# Designing a minibinder for peptidase inhibitor I42

The target is peptidase inhibitor I42 from Chloroflexota.

Target sequence: MRMKMRLSSLGLLAGVVLFAAAGCRSSGRVEIADTDNGSQVGLQVGETLALSLESNPTTGYRWEVSELDQSILVETYHEYEADSPAITGSGGREIWRFQAQRPGSTTLRLEYRRPWEEGVEPIETFNVEVGVLGI

Starting binder sequence: QPRKLSEEEREEIAEKLRKLIKKGKYLLFPVVPKMTEEEIEEAEKRGFHVFKVDGKYVIVKDENIEKVLEQ

Computed backbone of the complex, before any changes:
């Protein structure tokens, strides 16, 4: 991307108004969220997929991985970040990170459920198809 | 094997959980206002530890106990 910035949102660099993937590897991380449900994501071996999902654990619900080929893409991080830490029960986001291990494709499916309830359907699901390319 | 927790260990864990919850840090442990004895027993059979903290129930998967203790 040239310094003159031709993207419409680049009128003010902020570097932030526009999600730029060009010219910078962006630390080898691809970020997705709730709005990417049902999409396809490409990674290279060694890159990280970061996923942010709405969650409120004070309801007993949390996200769980229900489908993933761990030989291709492995979970490396799972934490909760409250939107308003000073307000109990306000909700927040579960942050996940996965690292691409080898070439291939896998479904990444997560389910929003109470983990101790057996046989109960999740109240939300998240699915993406992840393709990993290598040399 | 699920670890067996002494009463002293359970008290230590409960205090750490209380502090984490006050900070809004729910380290992969859901919190609910009520659980029946049957629900608690089922959760324990499935590899969870259930703690009562400030009148609420905190459900911690066995593999996460060490993470709580490290807090």
């Amino acid at each position: 991307m040239r310094m003159k910035m031709r993207l419409s949102s680049l009128g003010l660099l902020a570097g932030v108004v526009l999600f730029a993937a060009a010219g910078c590897r962006s630390s080898g991380r691809v970020e997705i969220a709730d709005t990417d449900n049902g999409s396809q994501v490409g990674l290279q071996v060694g890159e990280t997929l970061a996923l942010s999902l709405e969650s409120n654990p004070t309801t007993g619900y949390r996200w769980e991985v229900s489908e993933l080929d761990q030989s291709i893409l492995v979970e490396t991080y799972h934490e909760y970040e409250a939107d308003s830490p000073a307000i109990t029960g306000s909700g927040g986001r579960e942050i996940w990170r996965f690292q691409a291990q080898r070439p291939g494709s896998t479904t990444l499916r997560l389910e929003y459920r109470r983990p101790w309830e057996e046989g109960v359907e999740p109240i939300e699901t998240f699915n993406v198809e992840v393709g990993v390319l290598g040399i | 094997q699920p670890r067996k927790l002494s009463e002293e260990e359970r008290e230590e864990i409960a205090e750490k959980l209380r502090k984490l919850i006050k900070k809004g840090k729910y380290l992969l442990f859901p919190v609910v206002p009520k659980m029946t004895e049957e629900e608690i027993e089922e959760a324990e059979k499935r590899g969870f530890h259930v703690f009562k903290v400030d009148g609420k129930y905190v459900i911690v998967k066995d593999e996460n106990i060490e993470k709580v203790l490290e807090q």

The structures and binding effects described here all come from computation, and none has been measured.

## The binder loop spanning positions 24 to 31

Is binding to the target preserved in the G24Q mutant?

It is predicted to be preserved and improved. The binder's G24, with no side chain, only grazes the target's Y80. Glutamine reaches A82 and T88 and hydrogen-bonds to the backbone of S84 and P85. A long side chain with an amide tip seems to suit this target loop, whose backbone offers polar partners. The mutant becomes the running best.

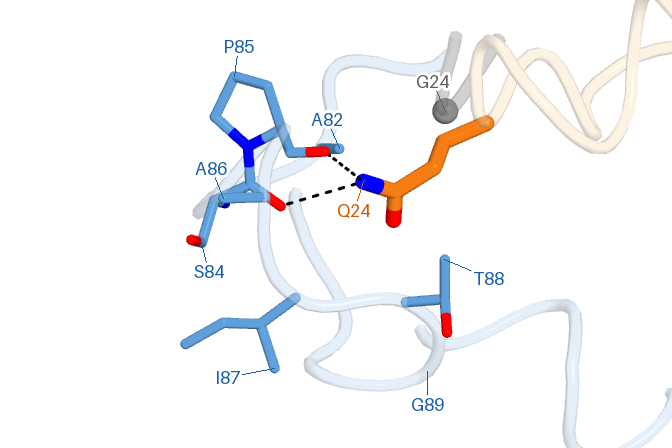
G24Q beside target residues A82 and S84 to G89, with the old side chain in gray, the new one in orange and the target's residues in blue. These views use one predicted model apiece and draw its polar contacts as dashes; the text counts only contacts that most of the models share.

Do P30Q and F48Y together compromise binding relative to the running best?

No, they are a predicted improvement. In the binder's loop, Q30 keeps the proline's contacts with the target's G60, P115 and W116 and adds R62. On the binder's first strand, Y48 lies against P115 and W116 as phenylalanine does, while its hydroxyl allows a hydrogen bond to the P115 backbone. Either gain could be responsible, and both mutations are carried forward.

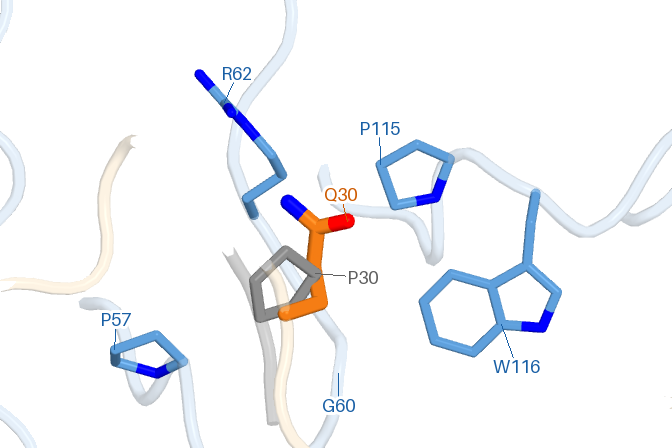
P30Q with target residues P57, G60, R62, P115 and W116.

Does binding go up, go down or stay flat after Q24M?

Down, by prediction. Methionine touches the target's A82 and P85, but loses the hydrogen bond that glutamine makes to the S84 backbone. The side chains are similar in length, which suggests that the polar tip matters as well as reach. Q24 stays.

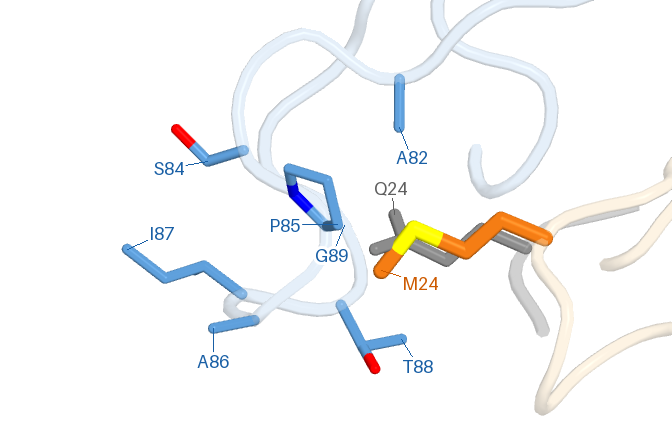
Q24M with target residues A82 and S84 to G89.

Does the V31K mutant preserve binding?

No, predicted binding is greatly reduced. Valine and lysine at this binder loop position both make a backbone-to-backbone hydrogen bond with the target's G60, so the contacts do not explain the drop. One possibility is that branched valine holds the loop in shape better than flexible, charged lysine. V31 is retained.

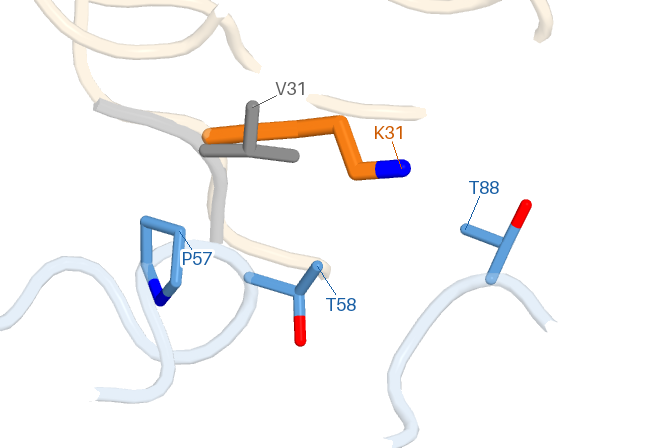
V31K with target residues P57, T58 and T88.

Is binding compromised by the pair Y26I and L27D?

Yes, severely in the model. In the running best, the binder's Y26 rests against the target's P57, T58 and Y80, while L27 touches H78 and E79 and bonds to R62 through its backbone. In the mutant, I26 leaves T58, adds R62, H78, E79 and E94, and takes over the backbone bond, suggesting a shifted pose. D27 puts a negative charge near the negative E79. Repulsion and loss of the aromatic ring may both contribute, and neither mutation is kept.

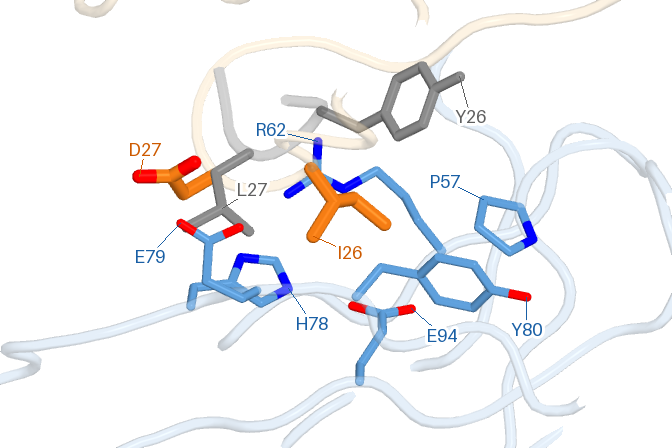
Y26I and L27D, with the old binder laid onto the new pose, among target residues P57, R62, H78, E79, Y80 and E94.

## Target residue W116 and the H78–Y80 strand

Which way does binding move after I59L: up, down or neither?

It moves down in the prediction. Position 59, on the binder's second strand, touches the target's W116 with either side chain. Elsewhere, the binder's V31 gains contact with T58, but its R46 and Y48 lose their hydrogen bonds to the backbone of W116 and P115. The differently branched leucine may disturb how these neighbors sit. The running best is unchanged.

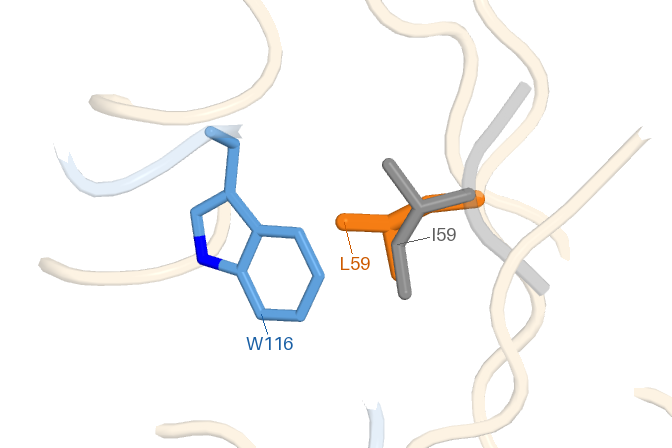
I59L next to the target's W116.

Is binding preserved with L27W?

No, it is expected to be much weaker. The binder's leucine touches the target's H78 and E79 and makes a backbone hydrogen bond to R62, whereas tryptophan keeps only the E79 contact. The large, rigid ring probably fits poorly against this strand. L27 stays.

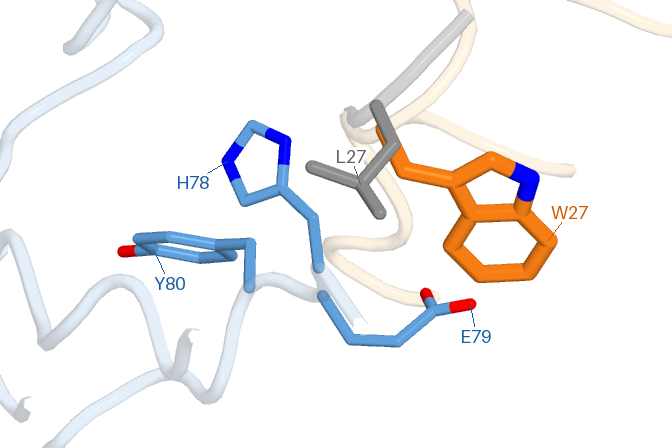
L27W with target residues H78, E79 and Y80.

Does Y26K weaken binding compared with the running best?

Yes, the predicted loss is large. The binder's tyrosine lies against the target's P57, T58 and Y80, but with lysine the complex cannot be modelled reliably, so no new contacts can be read. A flexible, charged chain is plausibly a poor substitute for a broad ring beside proline and tyrosine. The mutation is dropped.

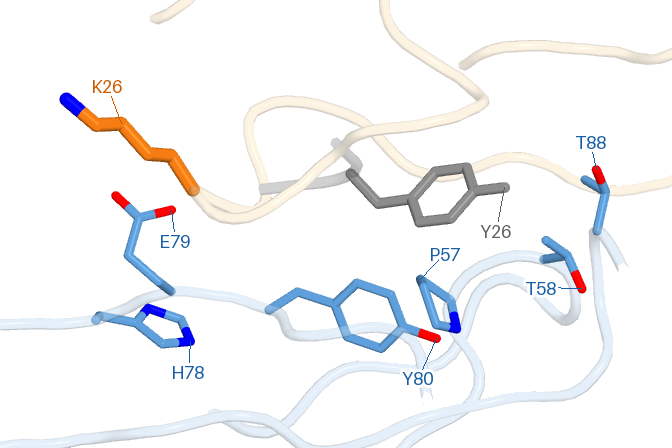
Y26K, with the mutant laid onto the earlier design's pose, near target residues P57, T58, Y80 and T88.

After V32Y, is binding up, down or flat?

Far down, as computed. V32 is a small hydrophobic loop residue of the binder that touches the target's W116. The tyrosine mutant has no trustworthy bound arrangement. There may be too little room for an aromatic ring here, though that remains an inference. V32 is kept.

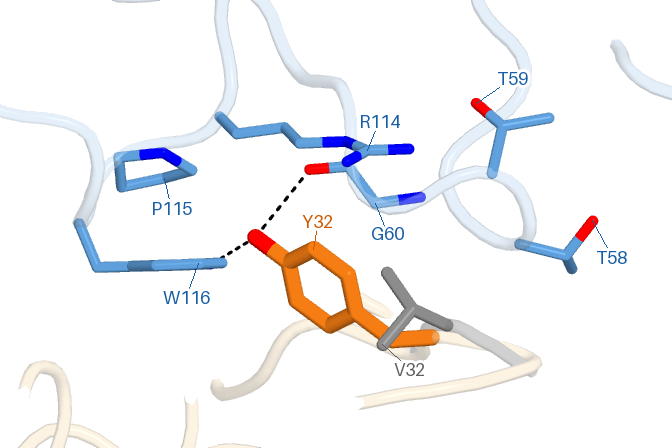
V32Y with target residues T58 to G60 and R114 to W116.

Does binding hold up in the A43L mutant?

No, it is predicted to fall. Both alanine and leucine, on the binder's second helix, touch the target's W116. The binder gains contacts from Q24 to T88 and from V31 to T58, but loses the hydrogen bond from Y48 to the P115 backbone. The extra bulk may nudge that target loop out of its preferred position. A43 stays.

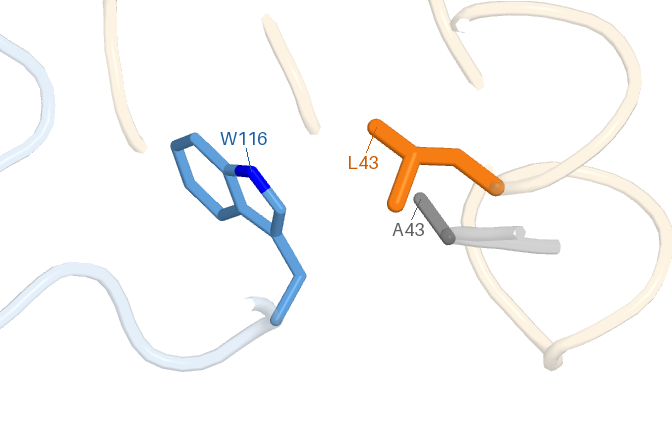
A43L next to the target's W116.

## The surface around target residues P57 and T58

Does Y26L cost any binding relative to the running best?

Yes, a great deal according to the prediction. The binder's leucine still meets the target's P57 and Y80 but no longer reaches T58. New contacts from the binder's Q24 to P85 and V31 to T58 do not compensate. Hydrophobic character alone appears insufficient, and tyrosine's flat ring or its hydroxyl may be needed. Y26 is retained.

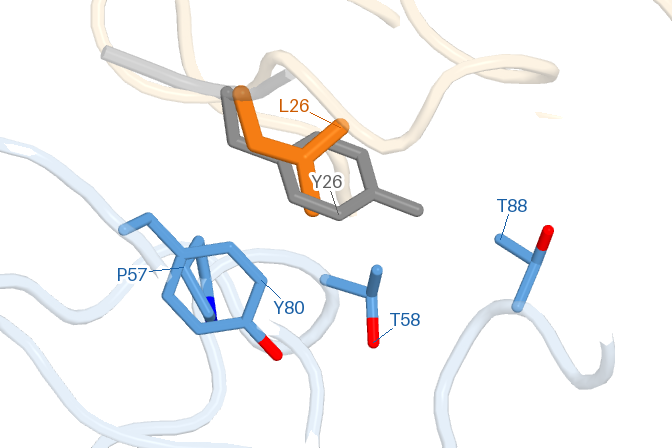
Y26L with target residues P57, T58, Y80 and T88.

Up, down or flat: where does binding go with Y26M and Q30R together?

Sharply down, in the model. The binder's Y26 normally meets the target's P57, T58 and Y80, and its Q30 meets G60, R62, P115 and W116. The double mutant cannot be placed on the target with confidence. Methionine removes the ring, and arginine could bring a positive charge near the target's R62, but their effects cannot be separated. Both are discarded.

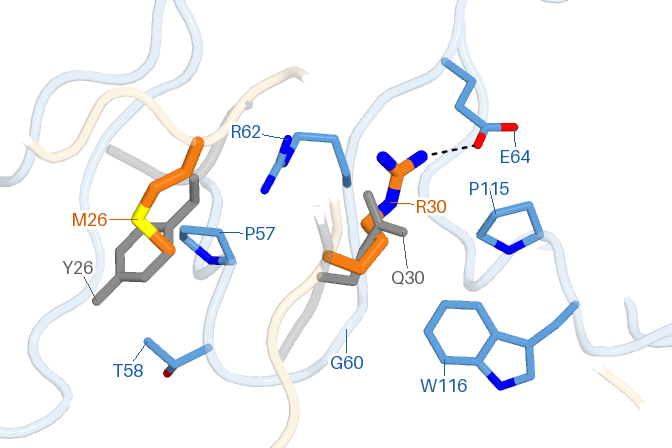
Q30R and Y26M with target residues including P57, T58, R62, P115 and W116.

Is binding maintained in the P33F mutant?

No, predicted binding is reduced. Proline and phenylalanine at this binder loop position each just brush the target's T58, so the contacts offer no explanation. The mutation may give up proline's restraint on the loop without gaining useful surface. P33 stays.

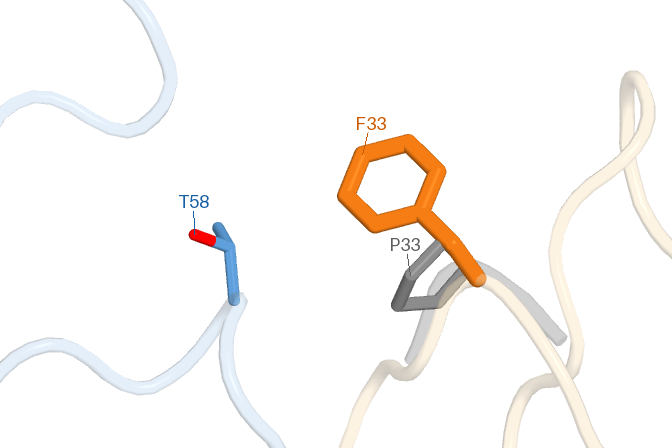
P33F near the target's T58.

Do L27A and Q30L, made together, compromise binding?

Yes, they are predicted to compromise it badly. The binder's L27 lies against the target's H78 and E79, and Q30 sits among G60, R62, P115 and W116. No dependable bound structure emerges for the mutant. Alanine removes most of one side chain, while leucine puts a nonpolar group where an amide meets the charged R62. Either could be costly, and neither is carried forward.

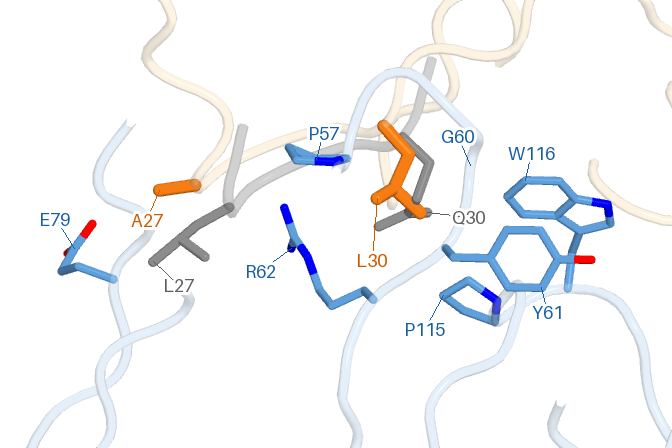
Q30L and L27A with target residues including G60, R62, E79, P115 and W116.

## The W116 pocket and the neighboring loop contacts

Does I59P send binding up, send it down or leave it flat?

Up, and by a large predicted margin. The binder's proline touches the target's W116 just as isoleucine does, and the gains appear elsewhere. The binder's Q24 meets T88, Q30 reaches P57, and V31 adds a backbone-to-backbone hydrogen bond with T59. Proline often disrupts strands, but here its compact ring may let the binder settle more closely than isoleucine or leucine allows. This mutant becomes the running best.

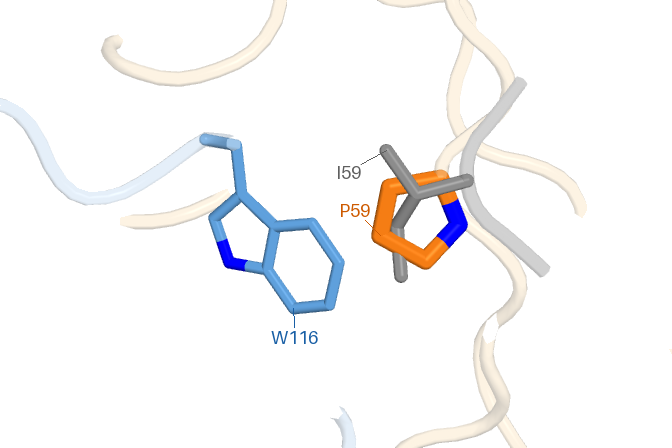
I59P next to the target's W116.

Is binding preserved after Q30E?

No, the computed binding is far weaker. The binder's glutamate keeps all of glutamine's contacts, with the target's P57, G60, R62, P115 and W116, and even adds a salt bridge to R62. The contacts therefore do not account for the result. Partly burying a charge among these largely nonpolar neighbors may cost more than the salt bridge returns. Q30 stays.

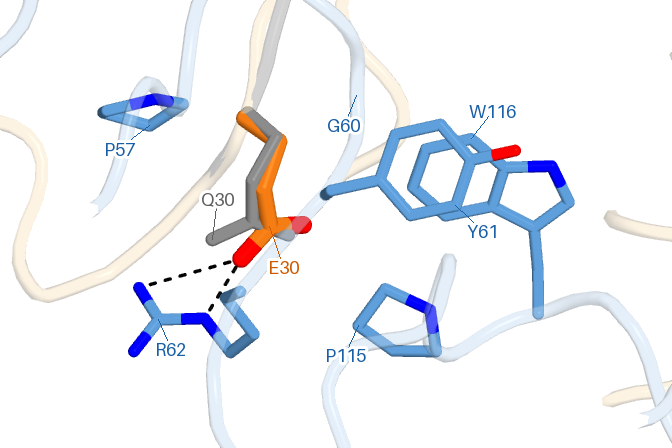
Q30E with target residues P57, G60, Y61, R62, P115 and W116.

Does Q24S compromise binding against the running best?

Yes, heavily by prediction. The binder's glutamine touches the target's A82 and T88 and hydrogen-bonds to the backbone of S84 and P85, while serine only skims Y80 and A82. The binder's Y48 also loses its bond to the P115 backbone. Serine is polar but apparently too short, so, taken with glycine and methionine, it suggests that this position needs both length and a hydrogen-bonding tip. Q24 is retained.

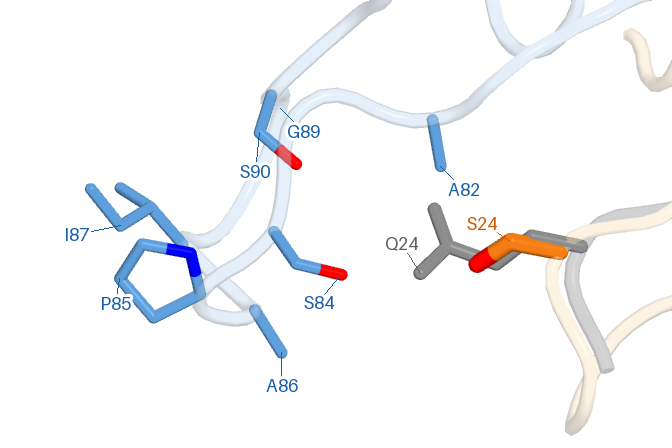
Q24S with target residues including A82, S84, P85 and I87.

With I21V and L27Y combined, is binding up, down or flat?

Steeply down, as modelled. Position 21, on the binder's first helix, makes only glancing contact with the target's T88 as either isoleucine or valine. At position 27, tyrosine keeps the contact with the target's E79 but loses H78, as tryptophan does. That parallel suggests a poorly fitting ring, although an effect of I21V cannot be excluded. Neither mutation is kept.

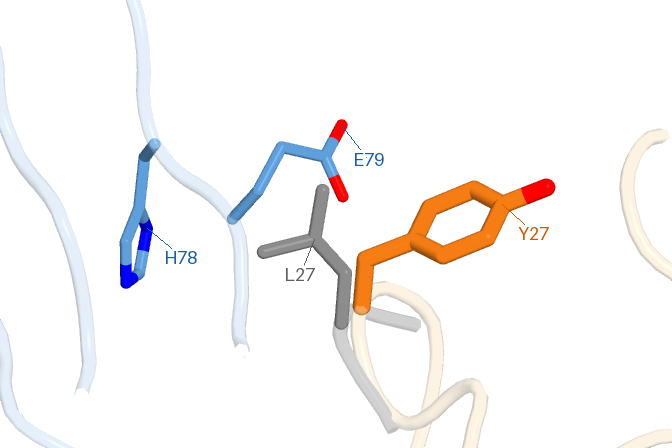
L27Y with target residues H78 and E79.

## The best design and what the target favors

The best design overall carries G24Q, P30Q, F48Y and I59P. It is predicted to bind far better than the starting design, and its interface is modelled with confidence.

Final binder sequence: QPRKLSEEEREEIAEKLRKLIKKQKYLLFQVVPKMTEEEIEEAEKRGYHVFKVDGKYVPVKDENIEKVLEQ

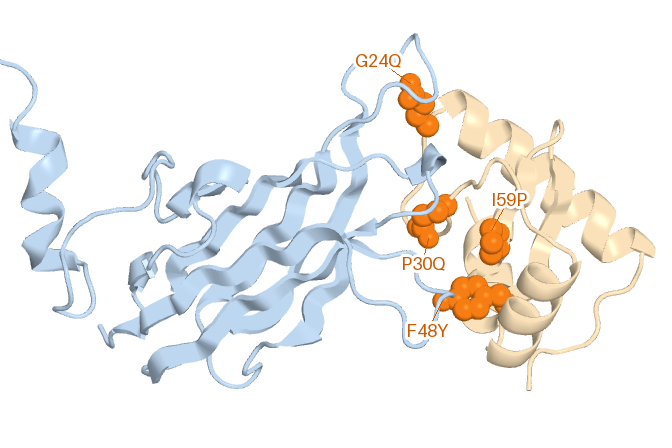
The whole final complex, with the target in pale blue, the binder in pale orange and the side chains that differ from the start as orange spheres.

The predictions favor a close fit around the target's W116, which is surrounded by the binder's Q30, V32, A43, Y48 and P59. Small side chains do best at 32 and 43, and proline outperforms isoleucine and leucine at 59. The binder's R46 and Y48 hydrogen-bond to the backbone of the target's W116 and P115, and R46 also forms a salt bridge with E118. Every mutant that loses the Y48 bond fares worse.

Along the binder's loop, the predictions favor glutamine at 24, long and polar enough to bond to the target's S84–P85 backbone. They favor tyrosine at 26 against P57, T58 and Y80, leucine at 27 against H78 and E79, and neutral glutamine at 30 beside R62. Valine suits 31, whose backbone pairs with the target's P57, T59 and G60, and proline is preferred to phenylalanine at 33.

The changes to avoid, on these predictions, are shortening residue 24 or removing its polar tip, replacing the ring at 26, and adding bulk at 27, 32 or 43. Every mutant with a new charge at 26, 27, 30 or 31 also does much worse, even when that charge forms a salt bridge.